# Side-chain swaps in a nanobody against a META domain-containing protein

Target, a META domain-containing protein from Alphaproteobacteria: MRLLLLIPALAILGYCKDETVTGHGGADVIWRLAAIDNVPFTADASLWFPEEGVIAGAAPCNRFTARQAAPYPWFHAEAITVGDAACPQLEAEAQFLGTLADMTLVEVIGPVMILSTETGREMVFQAGK

Starting nanobody (VHH): QVQLVESGGGLVQTGDSLRLSCAASGRTSSIKFMGWFRQAPGKERELVAAIDIGNGVLYYADFAKGRFTISRDNAKNMLYLRMSSLKPEDTAVYYCAARDPSLFSKDPEDYDYWGQGTQVTVSS

Predicted starting complex, target first:
Amino acid sequence: MRLLLLIPALAILGYCKDETVTGHGGADVIWRLAAIDNVPFTADASLWFPEEGVIAGAAPCNRFTARQAAPYPWFHAEAITVGDAACPQLEAEAQFLGTLADMTLVEVIGPVMILSTETGREMVFQAGK
Amino acid sequence: QVQLVESGGGLVQTGDSLRLSCAASGRTSSIKFMGWFRQAPGKERELVAAIDIGNGVLYYADFAKGRFTISRDNAKNMLYLRMSSLKPEDTAVYYCAARDPSLFSKDPEDYDYWGQGTQVTVSS
């Protein structure tokens, strides 16, 4: 009887599940940017979801963080925050971060994550090892 | 042309907080990037923080991370810098600056428009 009461209480606590991409296949993976709008991205860019509501990543010149509280399949990288390092790939970094800031939709399909907009822009990420 | 006017500087004590404001006026549609620089006596101007106007991406110098927050009110053409946990080494003239290209730069020479500066003095 007491064990059964604990199980419902634990289940109720588990009902506060992460509605973001983090709870829908995004977590525990480093997502490496492969392409923007079907054009291969040749600089190094990656991101991951360390906890509910958070994006962390490595842009070509700087590490960055952002907030992401939109419920799946919606996406919104807010307050993208970057360091001040300048490197030869600064334009690629600006393209990556600027495109990321515009994304409104997310889909995780196994080892692939696709960010997109309703106007047809997209970013394709692959799960890294 | 674009005019930038800073305000909110003053004398404060170690540990205090202070908010700087920058009002932009004129042909503000030519501004794609805004930031705060500071210049301590005998030192060169250095970037504190910057923001891309179009996409909202925020840039911070290492000394500013965790203590300073840059923000913008697009409707009012206002740029803010909230400084917390202030230290004597934060004593400087703080400048609002803006540039046309939507690309980060920490080089003062890449910025087209500058305010007159506002003094921040942090006492022990």

The site combines a target loop, Ile80 to Asp84, with a helical surface bearing Leu90, Glu91, Ala94, Leu97, Gly98 and Ala101. The binder's Leu58 and Tyr60 hydrogen-bond to that loop, backbone to backbone. Its Val57 and Tyr59, in CDR2, lie against hydrophobic side chains, while Leu103 and Phe104, in CDR3, gather around the target's Leu90.

All structures and binding effects here are inferred by computation, not observed. Numbering runs sequentially along each chain and follows no antibody scheme. Each trial swaps binder residues in the template, meaning the best design so far.

## Trial 1: Val57→Tyr

Predicted affinity decreases sharply with Val57→Tyr. This CDR2 valine nestles against the target's Ile80 and Leu97, whereas the variant cannot be placed reliably at all. A phenol ring is probably too bulky for the space between those aliphatic side chains. Valine stays.

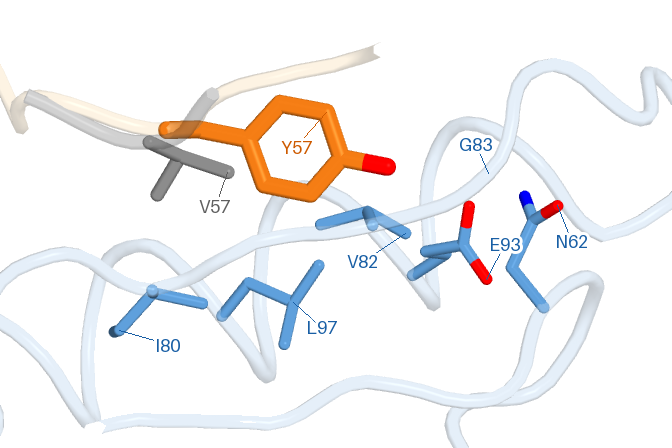
Val57→Tyr overlaid on the template's pose near the target's Ile80, Val82 and Leu97, with the old side chain gray, the new one orange and target residues blue. The close-ups each come from a single predicted structure, whose polar contacts are dashed; a bond that most other predictions lack is treated as absent in the text.

## Trial 2: Phe104→Ser

Phe104→Ser underperforms in silico. The CDR3 ring rests on the target's Asp84 and Leu90, but serine only grazes Leu90. The binder's framework Asp62 is no longer near the like-charged target Asp84, yet any relief seems too small to repay the lost packing.

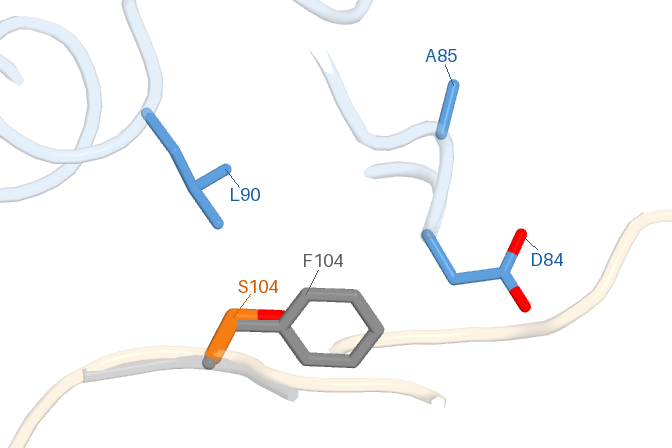
Phe104→Ser with the target's Asp84, Ala85 and Leu90.

## Trial 3: Leu58→Ile

The Leu58→Ile variant is expected to be a weaker binder. Both residues make the same backbone hydrogen bonds from CDR2 to the target's Ile80 and Val82, so the contacts do not explain the loss. Side-chain shape may matter even where the backbone does the bonding.

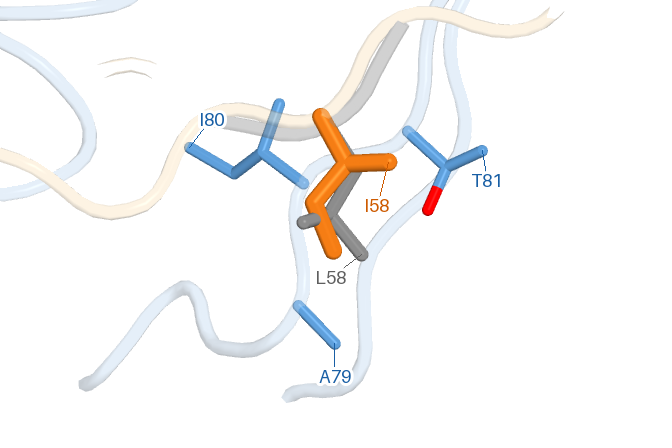
Leu58→Ile beside the target's Ala79, Ile80 and Thr81.

## Trial 4: Leu58→Tyr + Leu103→Val + Lys106→Arg

Leu58→Tyr + Leu103→Val + Lys106→Arg underperforms badly in silico, leaving no trustworthy binding geometry. In the template, Leu58 pairs with the target loop, Leu103 leans on the target's Leu90 and Glu91, and Lys106 of CDR3 brushes its Asp84. Arginine preserves the charge, while the other swaps add bulk in CDR2 and shorten CDR3's reach. Their effects cannot be separated.

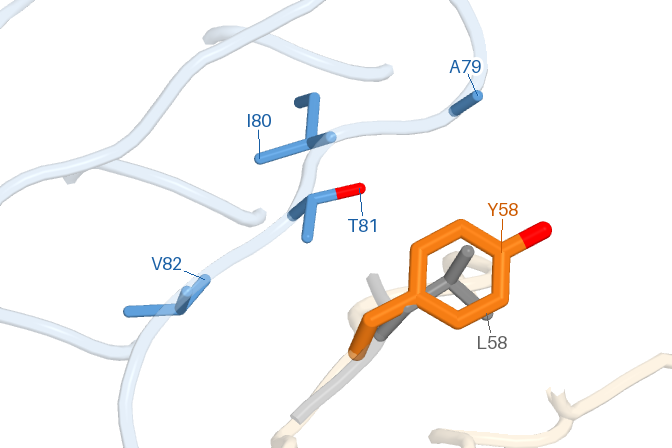
Leu58→Tyr overlaid on the template's pose, along target residues Ala79 to Val82.

## Trial 5: Tyr59→Trp

Tyr59→Trp brings a large decrease in predicted affinity. The CDR2 tyrosine covers the target's Val82, but with tryptophan the complex is no longer modelled with confidence. Being aromatic appears insufficient: the wider indole may not fit, or the hydroxyl may be missed.

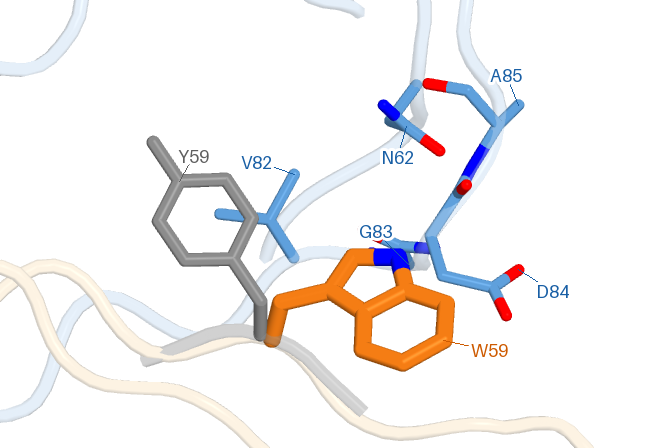
Tyr59→Trp overlaid on the template's pose, near the target's Asn62, Val82, Gly83 and Asp84.

## Trial 6: Asn55→Tyr

With Asn55→Tyr, the nanobody is expected to be a weaker binder. Asparagine in CDR2 meets the target helix at Gly98, and tyrosine extends that contact to the target's Ala101 and Asp102. The broader footprint brings no benefit, and the contacts leave the reason open.

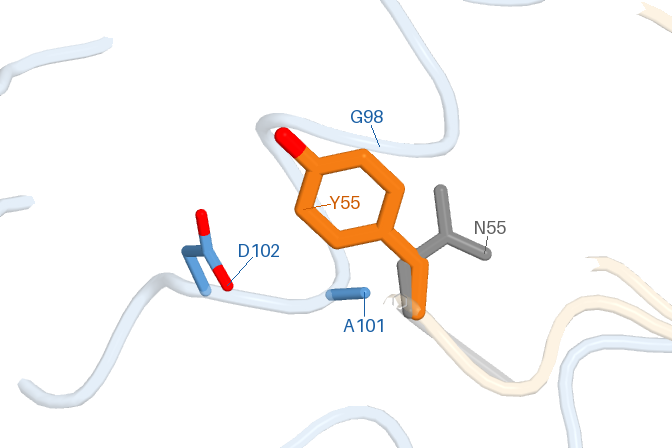
Asn55→Tyr with the target's Gly98, Ala101 and Asp102.

## Trial 7: Asn55→Thr + Leu103→Asn + Lys106→His

Predicted affinity decreases steeply for Asn55→Thr + Leu103→Asn + Lys106→His, and the binder's position becomes uncertain. Threonine alters the CDR2 residue facing the target's Gly98. In CDR3, asparagine puts a polar amide where leucine met the target's Leu90, and histidine largely removes the positive charge near its Asp84. Either CDR3 swap is a plausible liability, but none of the three is tested alone.

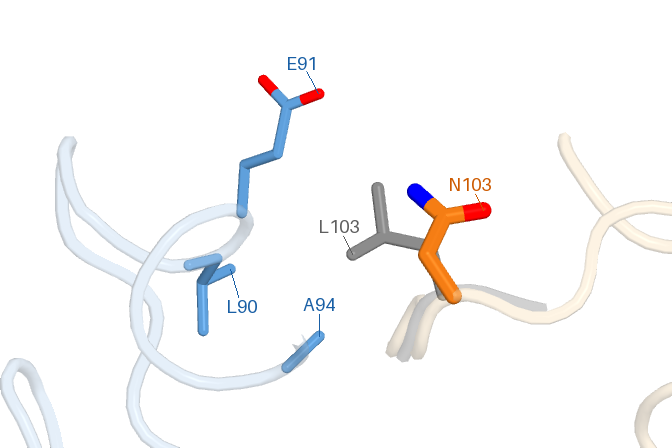
Leu103→Asn with the target's Leu90, Glu91 and Ala94.

## Trial 8: Leu58→Lys

Leu58→Lys underperforms in silico by a wide margin. The backbone bonds to the target's Ile80 and Val82 survive, while the binder's Phe104 loses contact with the target's Leu90. As with isoleucine, intact hydrogen bonds are not enough, which suggests that leucine's particular nonpolar shape helps seat the binder.

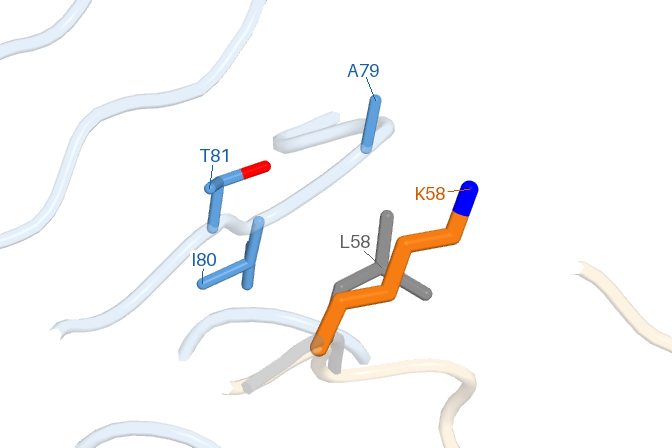
Leu58→Lys beside the target's Ala79, Ile80 and Thr81.

## Trial 9: Ser30→Ile + Phe33→His + Asp52→Asn

Ser30→Ile + Phe33→His + Asp52→Asn is expected to be a much weaker binder, and no dependable complex emerges. Neither the two CDR1 residues nor Asp52 in CDR2 consistently touches the target in the template. The effect may be indirect, through the shape of the binding loops. The starting design remains the template.

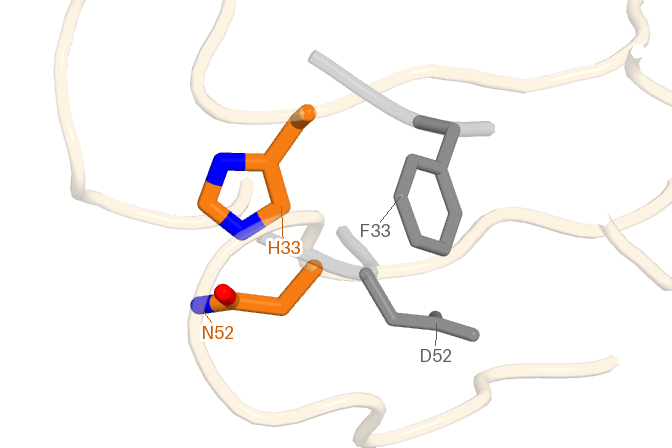
Asp52→Asn and Phe33→His, with no target residue close enough to draw.

## Trial 10: Val57→Lys + Leu103→Ala + Phe104→Trp

For Val57→Lys + Leu103→Ala + Phe104→Trp, predicted affinity decreases greatly, and the placement is unreliable. Lysine brings charge to the target's hydrophobic Ile80 and Leu97, alanine removes most of the side chain facing Leu90 and Glu91, and tryptophan enlarges the ring beside Asp84. Any of these could be responsible.

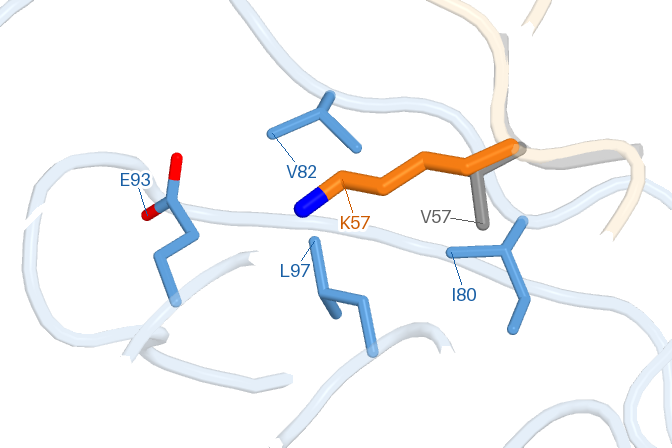
Val57→Lys overlaid on the template's pose, near the target's Ile80, Val82, Glu93 and Leu97.

## Trial 11: Met34→Leu

Predicted affinity increases with Met34→Leu. Neither residue makes a lasting target contact from this CDR1 position, which usually points into the nanobody's core. Elsewhere, the binder's Lys106 settles against the target's Asp84 and its Asp62 no longer crowds that acid, although Phe104 loses touch with the target's Leu90. Altered core packing may shift the loops toward a better charge arrangement. This variant becomes the template.

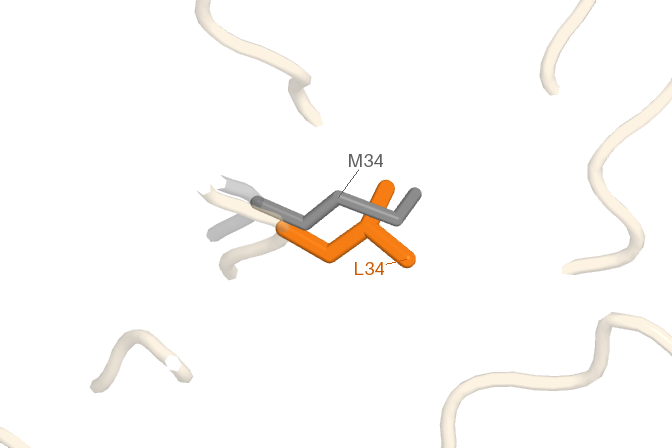
Met34→Leu, with no target residue close enough to draw.

## Trial 12: Asp107→Tyr

Asp107→Tyr is expected to be a far weaker binder, with no convincing docked arrangement. The CDR3 aspartate has no stable target contact to lose. It may instead help shape the loop that presents Leu103, Phe104 and Lys106, a job a bulky neutral ring could do poorly.

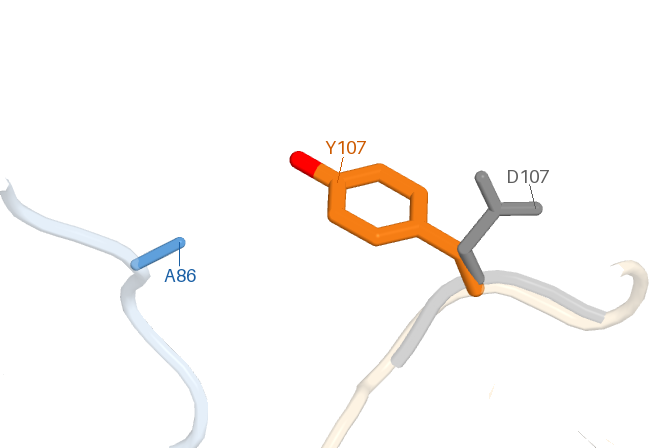
Asp107→Tyr overlaid on the template's pose, near the target's Ala86.

## Trial 13: Asn55→Leu + Gly56→Val + Leu58→Lys

The CDR2 combination Asn55→Leu + Gly56→Val + Leu58→Lys underperforms heavily in silico, and its orientation is unresolved. In the template, Asn55 meets the target's Gly98, Gly56 skims Ile80, and Leu58 rests on Ala79 besides making its backbone bonds. Lysine at 58 was already costly alone. Valine could also strain a turn suited to glycine, though that is not isolated.

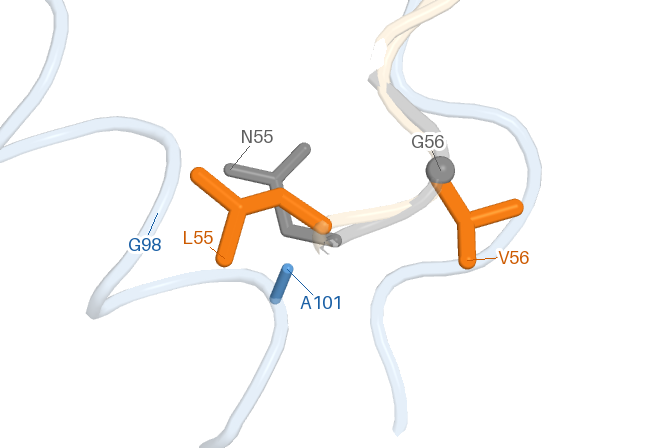
Asn55→Leu and Gly56→Val overlaid on the template's pose, near the target's Gly98 and Ala101.

## Trial 14: Asp52→Asn + Val57→Ile + Ser102→Asp

Asp52→Asn + Val57→Ile + Ser102→Asp outperforms the template in silico. Isoleucine keeps valine's contacts with the target's Ile80 and Leu97, and its extra carbon may fill that space better. Binder positions 52 in CDR2 and 102 in CDR3 stay without persistent target contacts, and Asn55 no longer rests on the target's Gly98.

No single swap can take the credit, though Asp52→Asn, also present in trial 9, is evidently tolerable in this company. All three join Leu34 in the new template.

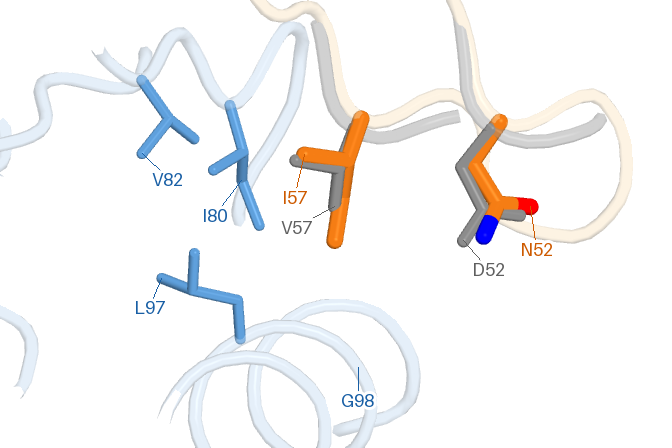
Val57→Ile and Asp52→Asn with the target's Ile80, Val82, Leu97 and Gly98.

## Trial 15: Gly56→Thr + Ile57→Val + Tyr59→Gln

Predicted affinity decreases drastically with Gly56→Thr + Ile57→Val + Tyr59→Gln, and no credible binding mode remains. Valine at 57 supported the interface in earlier templates, so suspicion falls more on the other CDR2 swaps. Threonine adds a branched side chain next to the target's Ile80, and glutamine removes the ring covering its Val82.

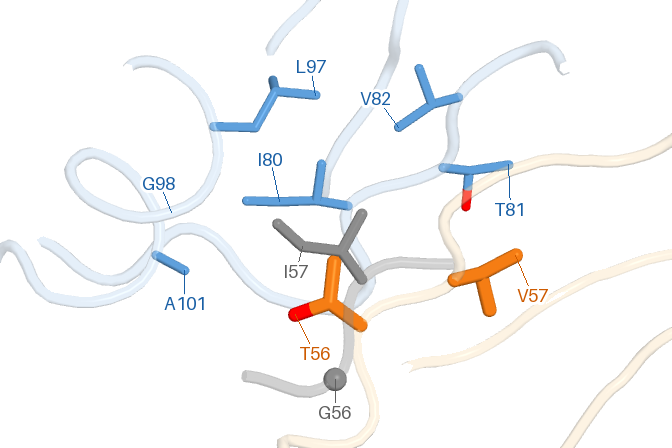
Ile57→Val and Gly56→Thr overlaid on the template's pose, near the target's Ile80, Val82, Leu97 and Gly98.

## Trial 16: Phe104→Asn

Phe104→Asn is expected to be a much weaker binder. In this template the ring lies against the target's Asp84, whereas asparagine makes only glancing contact with Asp84 and Leu90. Together with serine, this suggests that a small polar side chain cannot replace phenylalanine's broad surface.

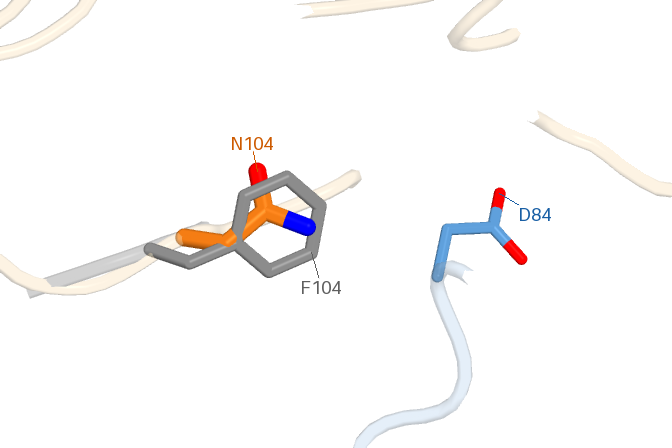
Phe104→Asn beside the target's Asp84.

## Trial 17: Leu58→Ile

On the current template, Leu58→Ile underperforms in silico, as it did on the starting design. The backbone bonds to the target's Ile80 and Val82 are again unchanged and offer no explanation. Seeing the result in two backgrounds strengthens the case for leucine, which stays.

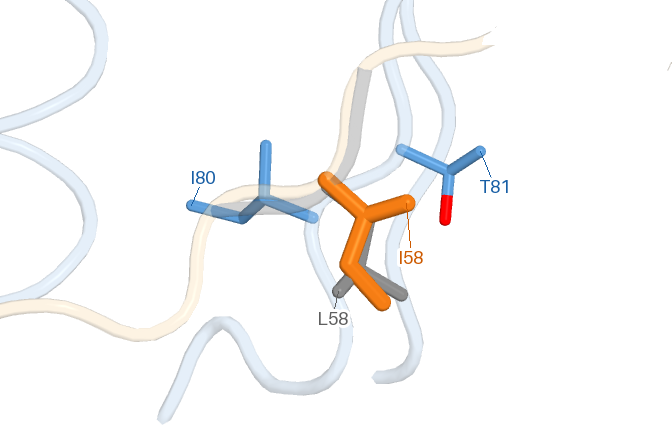
Leu58→Ile beside the target's Ile80 and Thr81.

## The resulting design

The best design is that of trial 14, carrying Met34→Leu + Asp52→Asn + Val57→Ile + Ser102→Asp. It is expected to be a much stronger binder than the start, and its interface is modelled with confidence.

Final sequence: QVQLVESGGGLVQTGDSLRLSCAASGRTSSIKFLGWFRQAPGKERELVAAINIGNGILYYADFAKGRFTISRDNAKNMLYLRMSSLKPEDTAVYYCAARDPDLFSKDPEDYDYWGQGTQVTVSS

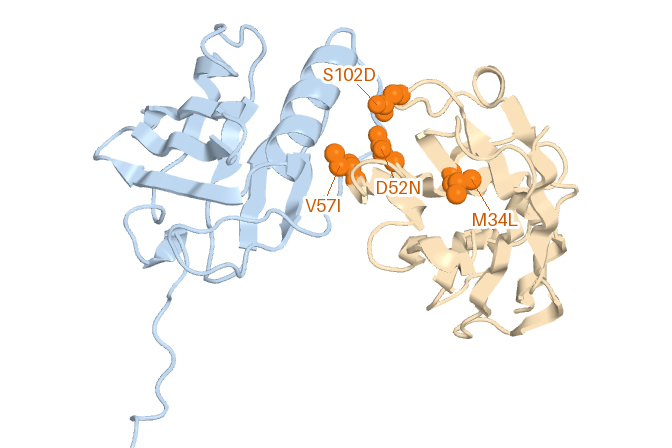
The whole final complex, with the target pale blue, the binder pale orange and side chains that differ from the start as orange spheres.

## What this target wants from a binder

The predictions favor a binder that pairs its backbone with the target loop, through Leu58 to Ile80 and Val82, and through Tyr60 to Val82 and Asp84. The binder's Tyr60 also rests on the target's Thr81. Around this pairing, they favor a compact aliphatic residue at binder position 57 for the target's Ile80 and Leu97, leucine specifically at 58, and tyrosine at 59 over the target's Val82.

In CDR3, the favored design has Leu103 against the target's Leu90 and Glu91, with Phe104 and the positively charged Lys106 against its Asp84. Positions 103 and 106, like Gly56, were changed only in combinations, so their individual needs are less certain. The binder's Asp62 sits near the target's Asp84 again in the final model, a possible repulsion that no swap at 62 has tested.

The predictions disfavor tyrosine at binder positions 55 and 57, isoleucine or lysine at 58, tryptophan at 59, and small polar residues at 104. Positions away from the target also deserve care, since leucine at 34 raises predicted affinity while tyrosine in place of Asp107 sharply lowers it.